# Shaping a minibinder against a Uma2 family endonuclease

A phenylalanine sits on a strand of our target, a bacterial Uma2 family endonuclease, offering a flat aromatic face to an approaching helix. Around it lie leucines, isoleucines, prolines and a few acidic side chains.

Target sequence: MPLGVSEEEFLKIAAQAEEIGLRIEIAGDLPVFEFMPSYLHNDDAIRIFETIRPGPRAIAEGCGCHRAFDVIVRFGDGSFRRPDISIFCDRPPRTREAIRLVPTAVIEILSPSSITKDTQLSPSFYLSQGVKDVFVYDSDVQTVNHVRKDARKIFRAPIALETESGCLVAFPSPEPD

Starting binder sequence: QLTAQEDFDIYLSRNKAEVQEYKDLALANGRNLTDEDVEAIIAVLKKLIRLIVRTIEARRAAQ

This is the structural model for those sequences.
């Protein structure tokens, strides 16, 4: 028995939402939406994205640290989530459908326009679905909240961090010229 | 226990209030929301909420 909504129907509504400037998700049974990100938000996301690579431990353990930008991930509970950046140990298939692999890590970049941050427990959700690391980056105050199952630490950017799977990620300070 | 209709009413009320509360924030981020834009946003959210409620009802009926 399918636990979540039809993927086809969800993706159709998601496409309509994008036409009017919205990103939608479903977390468990909760609708989630936010405004499409600004250039500044996306610039921060790309700068972080470009740093992601496997470290020595990830290589030794066989994690490819495959980075994906702004993809929809379907989780086992039927949720459709859309993290700003996902990191996968195995390469996701090239598809127009939602990705069904569980990311080893996700990175969320806070936006001042996001309503859903005040009403949901996104790190707790991702961890409950098997994601091992959740990073929440706030470029306004230059902090990274690194959340794992049994640990939560806040770092000041710029900083380079390592995921549970050995993937390397750097969070820069604001872009110079 | 909530019925599917009560679930729908709760989700719709929450999402409508959140959209209205963020008009000024959207403008600060370069999004000038007109009344027409708000209506379009609410229409899309209604579709999403109806899909979720339908799925909840189907799940409950199978249990």
């Amino acid at each position: 028995m399918p636990l979540g909504v039809s993927e086809e129907e969800f993706l159709k509504i998601a496409a309509q939402a994008e036409e009017i400037g919205l990103r939608i998700e479903i977390a468990g049974d909760l609708p989630v939406f936010e405004f499409m990100p600004s250039y500044l938000h996306n610039d921060d996301a790309i700068r972080i994205f470009e740093t992601i690579r496997p470290g020595p431990r990830a290589i030794a353990e066989g994690c490819g640290c495959h980075r994906a930008f702004d993809v929809i991930v379907r989780f086992g509970d039927g949720s459709f989530r859309r993290p700003d950046i996902s990191i996968f140990c195995d390469r996701p298939p090239r598809t127009r459908e939602a990705i069904r692999l569980v990311p080893t890590a996700v990175i969320e970049i806070l936006s001042p326009s996001s309503i859903t941050k005040d009403t949901q427990l996104s790190p707790s959700f991702y961890l409950s679905q098997g994601v091992k690391d959740v990073f929440v980056y706030d470029s306004d105050v230059q902090t990274v909240n690194h959340v794992r199952k049994d640990a939560r630490k806040i770092f000041r950017a710029p900083i380079a961090l390592e995921t549970e799977s050995g993937c390397l990620v750097a969070f820069p300070s604001p872009e110079p010229d | 226990q909530l019925t599917a209709q009560e679930d729908f009413d709760i989700y719709l009320s929450r999402n409508k209030a959140e959209v209205q509360e963020y008009k000024d924030l959207a403008l600060a981020n370069g999004r000038n929301l007109t009344d027409e834009d708000v209506e379009a946003i609410i229409a899309v959210l209604k579709k999403l909420i109806r899909l979720i409620v339908r799925t909840i009802e189907a799940r409950r009926a199978a249990q």

Every structure and binding effect here is inferred by computation, and none is measured.

The 63-residue binder begins with two helices against the site. Helix 1 meets the target's Leu30, Pro31, Phe33 and Phe35, and its loop at Pro112. Helix 2 runs from the target's Ile20 and Leu22, past Ile24 and Ile26, toward Val5 and Asp29. Each round makes swaps in the reference, meaning the best binder so far, and compares the variant with it.

## Round 1

Q: What happens when the binder takes Leu33Gln, Ile41Glu and Ile56Met together?

A: The variant is far inferior by the score, and the start remains the reference. Originally, loop residue Leu33 rests on the target's Phe35, while Ile41 and Ile56 of helix 2 meet the target's Leu22 and Asp29. The variant cannot be placed reliably. Polar groups facing greasy partners are a plausible cause, though no swap can be singled out.

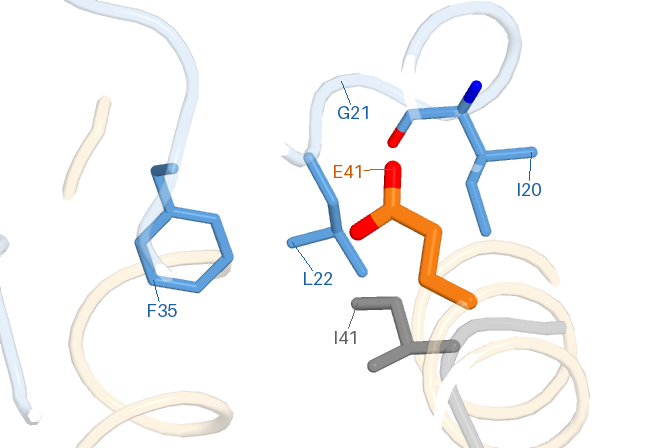
Ile41Glu, overlaid on the earlier pose near target Ile20, Leu22 and Phe35, with the old side chain gray, the new one orange and target residues blue. Throughout, dashed lines are the polar contacts of just the one model drawn; some don't hold up in repeat predictions, and the text doesn't count them.

## Round 2

Q: How do Asn15Leu and Glu18Ile in helix 1 fare alongside Arg54Tyr in helix 2?

A: They are predicted to be tolerated, leaving the reference unchanged. Position 15 only grazes the target's Phe33 either way, while Ile18 gains a contact with that ring. Tyr54 gives up arginine's salt bridge to the target's Glu9, and the binder's Arg31 loses its backbone hydrogen bonds. Gains and losses may cancel.

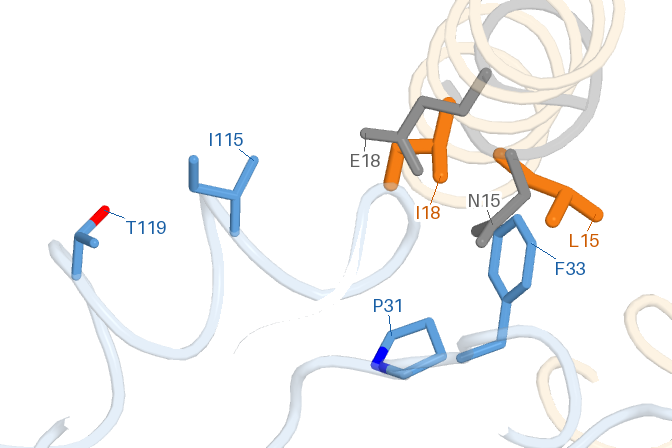
Glu18Ile and Asn15Leu near target Pro31 and Phe33.

## Round 3

Q: What does Thr55Asn do late in helix 2?

A: It is superior by the score and becomes the reference. Both side chains lie against the target's Gly4 and Val5. Elsewhere, binder Leu51 reaches the target's Phe10, while binder Ala26 and Arg31 lose contacts. An amide may suit this stretch of loop better than a branched threonine, but the contacts do not clearly explain the gain.

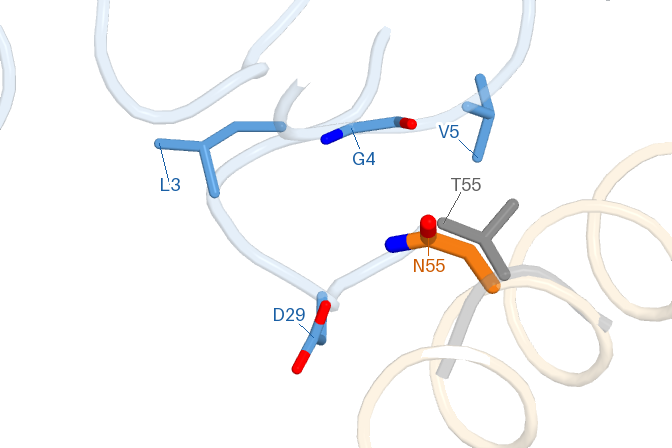
Thr55Asn beside target Gly4, Val5 and Asp29.

## Round 4

Q: What follows from Tyr11Phe, which removes a hydroxyl from helix 1?

A: The swap is predicted to be damaging and is dropped. In the reference, Tyr11 hydrogen-bonds to the backbone of the target's Asp29 and lies against its Leu30 and Pro31. Phe11 keeps no lasting contact, suggesting that the hydroxyl holds the ring in place.

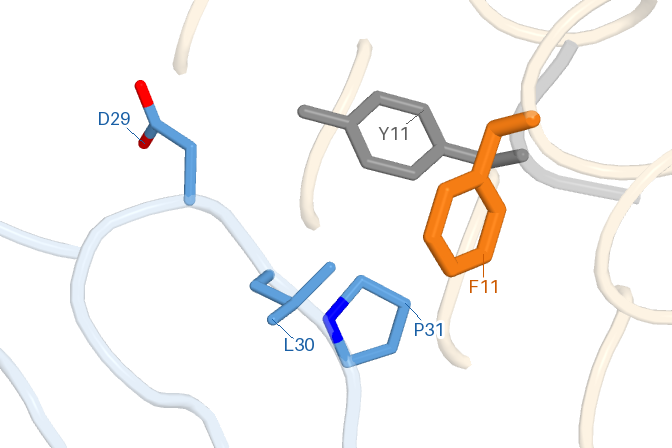
Tyr11Phe near target Asp29, Leu30 and Pro31.

## Round 5

Q: How does the middle of helix 2 respond to Leu48Glu?

A: By the score, this variant is far inferior, so leucine stays. Leu48 nestles among the target's Phe10, Ile24, Ile26 and Pro31, whereas the glutamate variant finds no dependable binding position. Burying a carboxylate among these nonpolar groups probably costs too much lost contact with water.

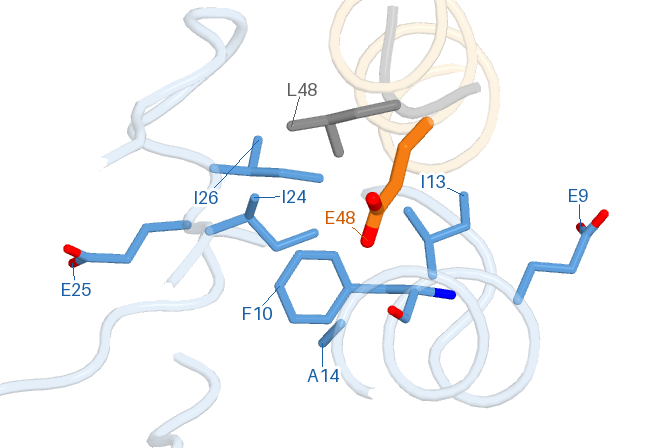
Leu48Glu, overlaid on the earlier pose near target Phe10, Ile24 and Ile26.

## Round 6

Q: What comes of Ile41Leu, Leu45Arg and Arg54Gln, all in helix 2?

A: The trio is inferior by the score and is set aside. Leu41 keeps the target's Leu22 and adds its Phe35, and Arg45 still meets its Phe33. Gln54 loses the salt bridge to target Glu9, and binder Tyr11 loses its hydrogen bond and its contact with target Pro31. A charge at position 45 may unsettle the packing, but the three effects cannot be separated.

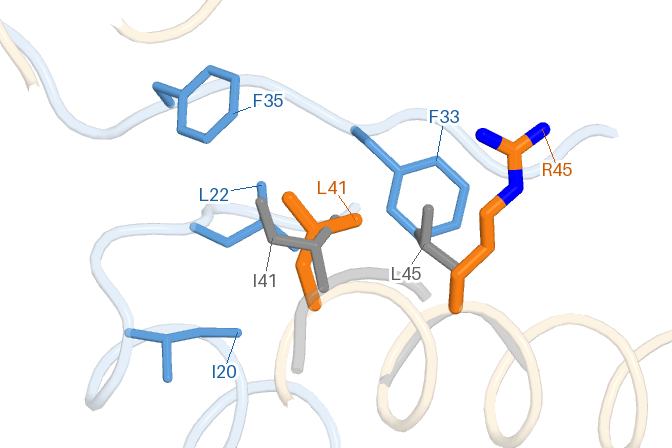
Ile41Leu and Leu45Arg near target Leu22, Phe33 and Phe35.

## Round 7

Q: What about Ile56Arg, opposite the target's Asp29?

A: The score is essentially level, and the reference stands. Arg56 keeps isoleucine's contact with that aspartate and adds a salt bridge. Charge pairs near water often repay little more than they cost to form, which may be the case here.

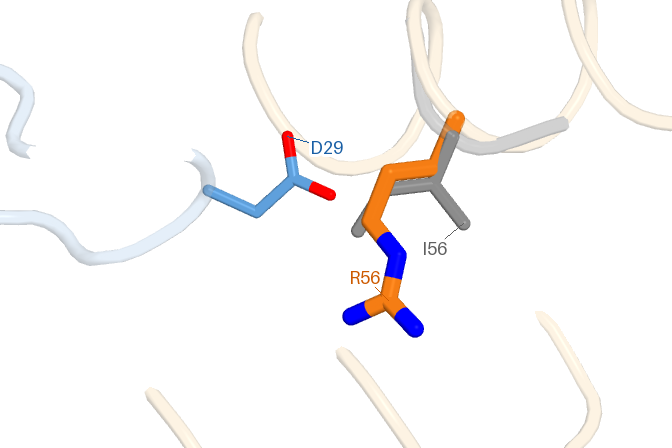
Ile56Arg beside target Asp29.

## Round 8

Q: How does helix 1 take Asn15Tyr, Tyr22Leu and Leu25Gln?

A: The set is predicted to be tolerated but is not carried forward. Tyr15 turns a glancing contact with the target's Pro31 into packing and a backbone hydrogen bond. Binder Leu22 retains the target's Phe35 and Ser113 and adds its Phe33. Gln25 only brushes the target's Pro112, where leucine sat snugly, perhaps offsetting those gains.

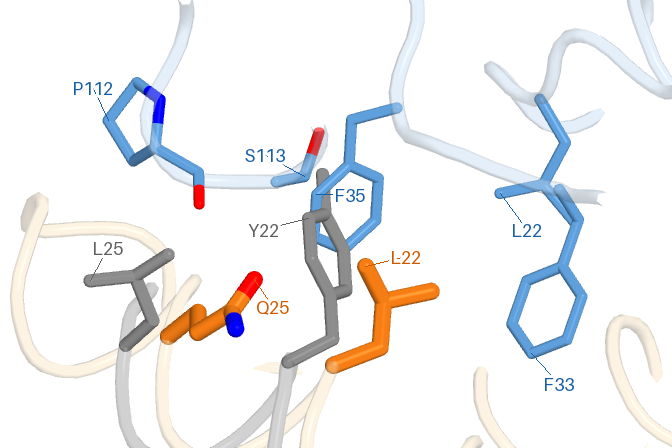
Tyr22Leu and Leu25Gln near target Phe33, Phe35, Pro112 and Ser113.

## Round 9

Q: What is the effect of Glu18Gln and Leu25Tyr in helix 1, with Leu48His in helix 2?

A: The combination is predicted to be advantageous, and all three enter the reference. Gln18 stays against the target's Phe33 and adds a hydrogen bond to its backbone. Tyr25 takes over leucine's contact with target Pro112. His48 gives up the target's Phe10 and Ile26, keeps Ile24 and Pro31, and hydrogen-bonds to the backbone of Glu25.

Unlike the glutamate of round 5, histidine can stay neutral, and both it and glutamine can donate hydrogen bonds to a strand's backbone. That may explain the gain, although the credit belongs to the group.

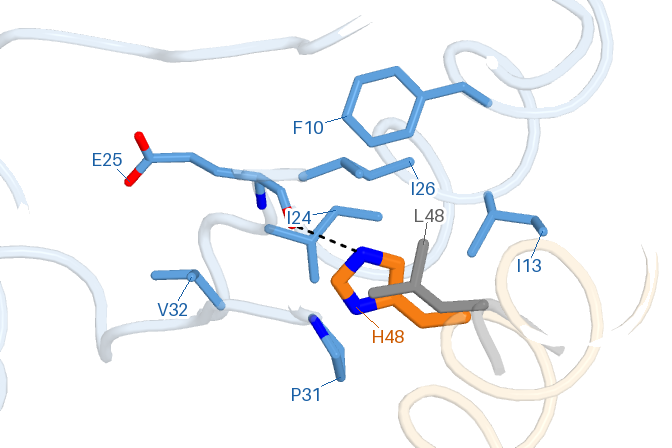
Leu48His among target Ile24, Glu25, Ile26 and Pro31.

## Round 10

Q: Where do Tyr11Phe, Lys16Glu and Arg50Ala lead?

A: The predicted damage is large, and none is kept. Positions 16 and 50 have no lasting target contact before or after. Phe11 leaves the target's Asp29, Leu30 and Pro31 and settles on its Phe33. Round 4 makes the missing hydroxyl the likeliest suspect.

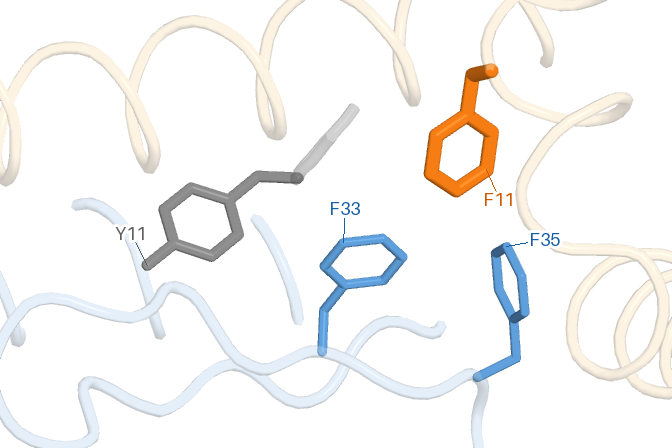
Tyr11Phe near target Phe33 and Phe35, with the old binder overlaid on the new pose.

## Round 11

Q: What does Arg54Lys change in helix 2?

A: Very little by the score, so arginine remains. In this reference, Arg54 no longer holds a steady salt bridge to the target's Glu9, and lysine finds no partner either. The swap keeps the charge and has no contact to disturb.

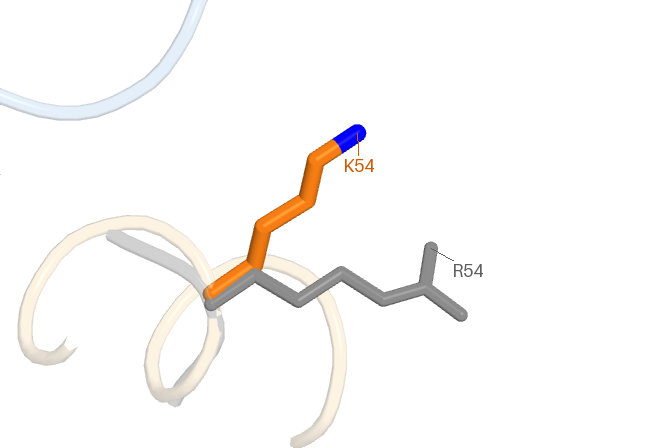
Arg54Lys, with no target residue near enough to draw.

## Round 12

Q: How does a larger ring fare, with Tyr11Trp?

A: It is far inferior by the score and is discarded. Tyrosine's fit against the target's Asp29, Leu30 and Pro31 gives way to an uncertain complex. Tryptophan can donate a hydrogen bond, but from a different place on a bulkier ring, so it probably cannot reproduce tyrosine's geometry.

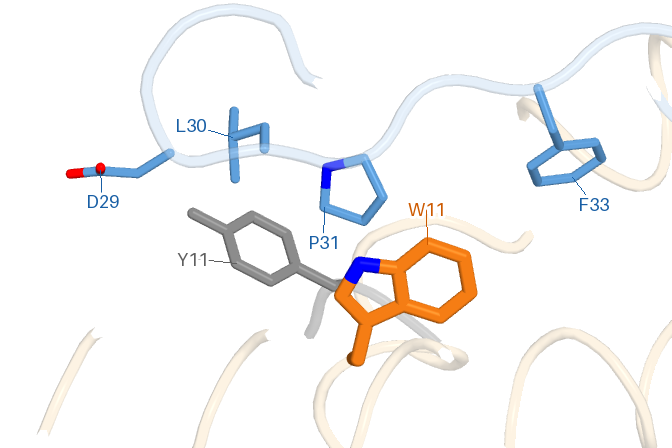
Tyr11Trp near target Asp29, Leu30, Pro31 and Phe33.

## Round 13

Q: What happens when Ile41Val trims one carbon from helix 2?

A: This swap is predicted to be severely damaging, so isoleucine stays. Ile41 now spans the target's Leu22 and Phe35, and with valine the binder has no trustworthy placement. The position seems to need nonpolar reach, consistent with leucine touching both partners in round 6.

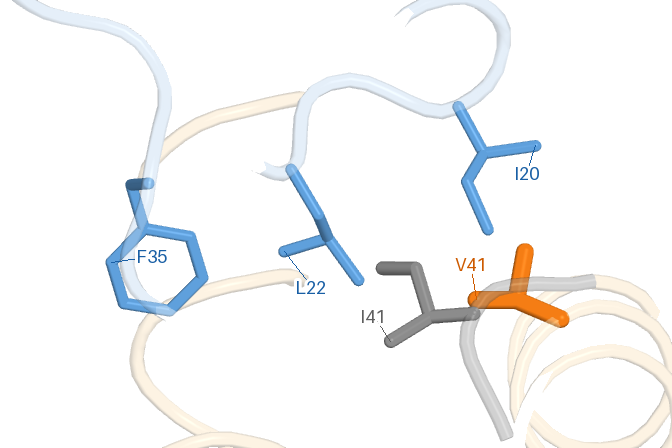
Ile41Val near target Ile20, Leu22 and Phe35.

## Round 14

Q: And the same trim farther along, Ile52Val?

A: Here it is predicted to be tolerated, though the reference does not change. Val52 keeps isoleucine's contacts with the target's Ile26, Asp29 and Pro31, and binder His48 picks up the target's Val32. The shorter branch apparently reaches far enough. The same chemical change can matter very differently at two positions.

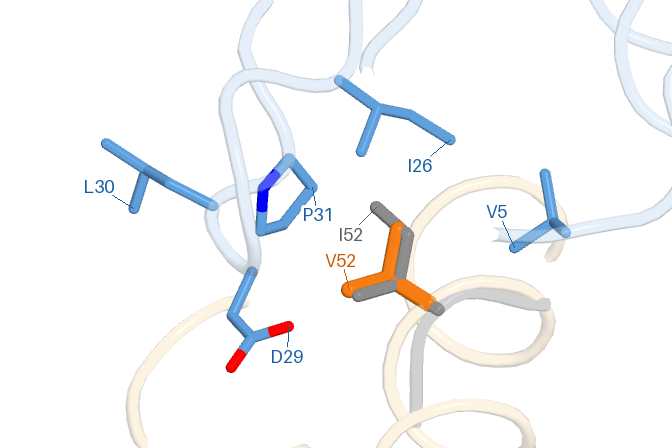
Ile52Val beside target Ile26, Asp29 and Pro31.

## Round 15

Q: What does Tyr11Phe do alone in the present reference?

A: The score puts it far below the reference, which keeps tyrosine. The variant has no reliable pose to replace the hydrogen bond to target Asp29 and the packing on target Leu30 and Pro31. This swap alone could account for the loss in round 10.

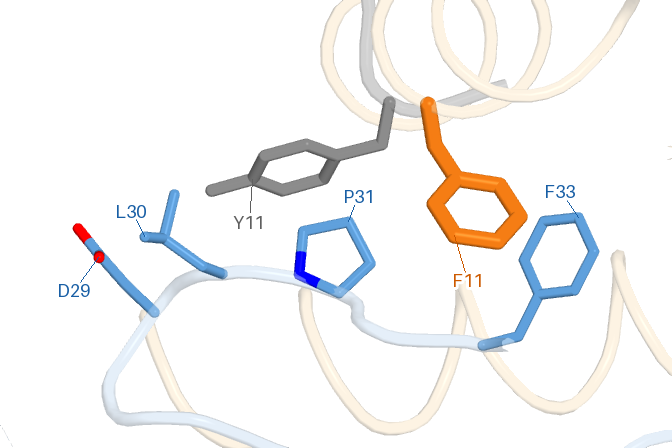
Tyr11Phe near target Asp29, Leu30, Pro31 and Phe33.

## Round 16

Q: What does Lys16Glu do alone in helix 1?

A: The charge reversal is predicted to be tolerated, without displacing the reference. Neither side chain has a steady partner on the target, so this swap is unlikely to have driven the result of round 10.

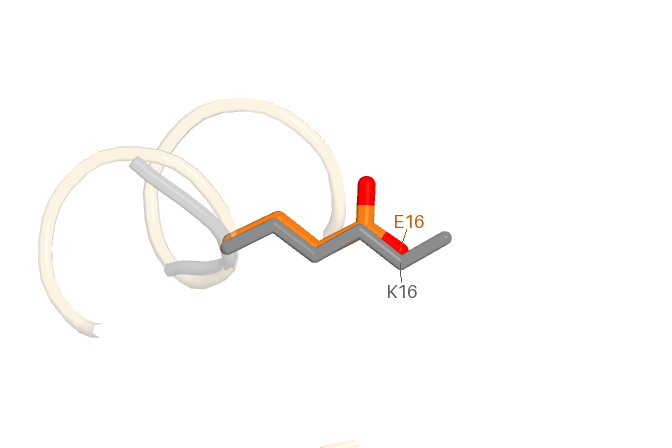
Lys16Glu, with no target residue near enough to draw.

## Round 17

Q: How do Arg14Leu and Tyr25His in helix 1 combine with Ile52Met in helix 2?

A: Together they are far inferior by the score, and all are dropped. In the reference, Arg14 skims the target's Leu30, Tyr25 rests on its Pro112, and Ile52 fits against its Ile26, Asp29 and Pro31. The variant's placement is too uncertain to read. A long, flexible methionine may fit worse than a compact branch, but the cause is unresolved.

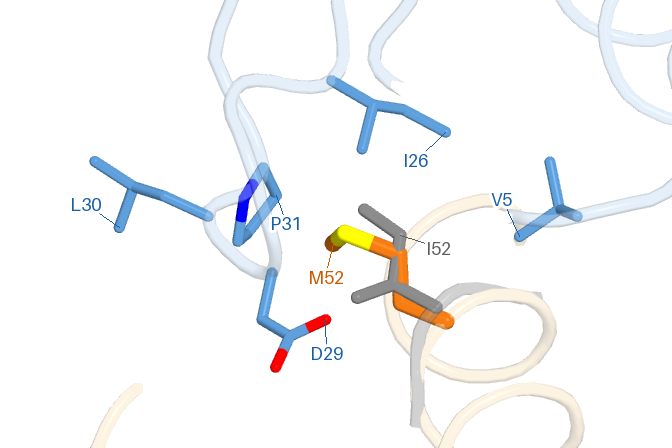
Ile52Met, overlaid on the earlier pose near target Ile26, Asp29 and Pro31.

## Round 18

Q: What results from Lys47Tyr in helix 2?

A: The swap is predicted to be highly damaging and is not kept. Lys47 lays its chain against the target's Ile13 and hydrogen-bonds to its Gln16, while the tyrosine variant yields no convincing complex. A rigid ring probably cannot do both jobs as flexible lysine does.

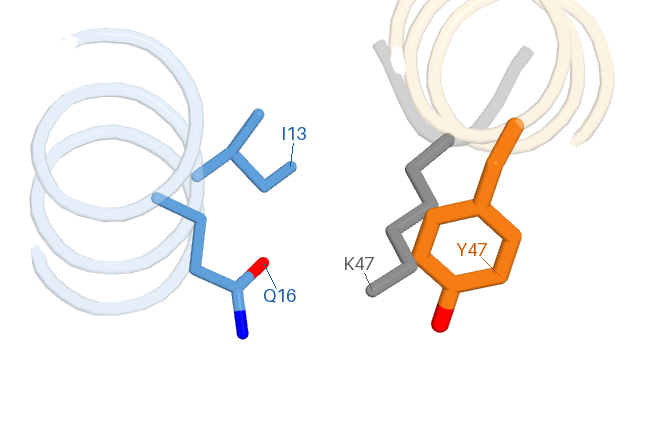
Lys47Tyr near target Ile13 and Gln16.

## The resulting design

The best design is the reference from round 9, carrying Glu18Gln, Leu25Tyr, Leu48His and Thr55Asn. It is far superior to the start by the score, and its interface is predicted with confidence.

Final binder sequence: QLTAQEDFDIYLSRNKAQVQEYKDYALANGRNLTDEDVEAIIAVLKKHIRLIVRNIEARRAAQ

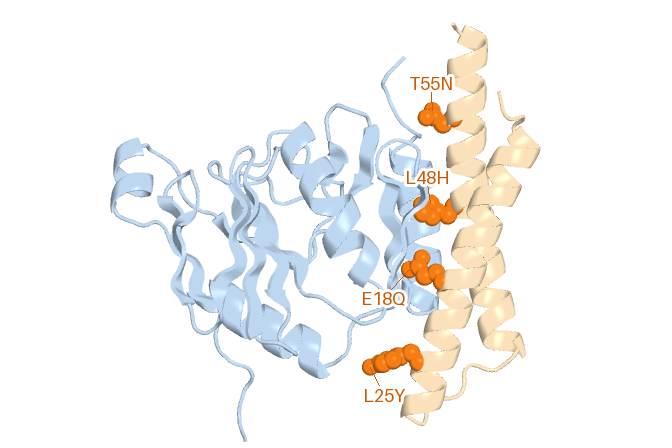
The final complex, with the target pale blue, the binder pale orange and side chains that differ from the start as orange spheres.

## What this target wants

The predictions favor nonpolar packing secured by hydrogen bonds to the target's backbone. On binder helix 1, they favor tyrosine at 11, bonding to the target's Asp29. On helix 2, they favor isoleucine at 41 for the target's Leu22 and Phe35, lysine at 47 for its Ile13 and Gln16, isoleucine or valine at 52, and asparagine at 55.

Binder Gln18, Tyr25 and His48 are favored as a set. Binder Val19, Tyr22, Val44, Leu45 and Leu51 supply further modelled packing, though none is tested alone. Positions 16 and 54 appear more forgiving, and an extra salt bridge from 56 brings no predicted gain.

The predictions argue against phenylalanine or tryptophan at 11, valine at 41, tyrosine at 47 and a buried acid at 48.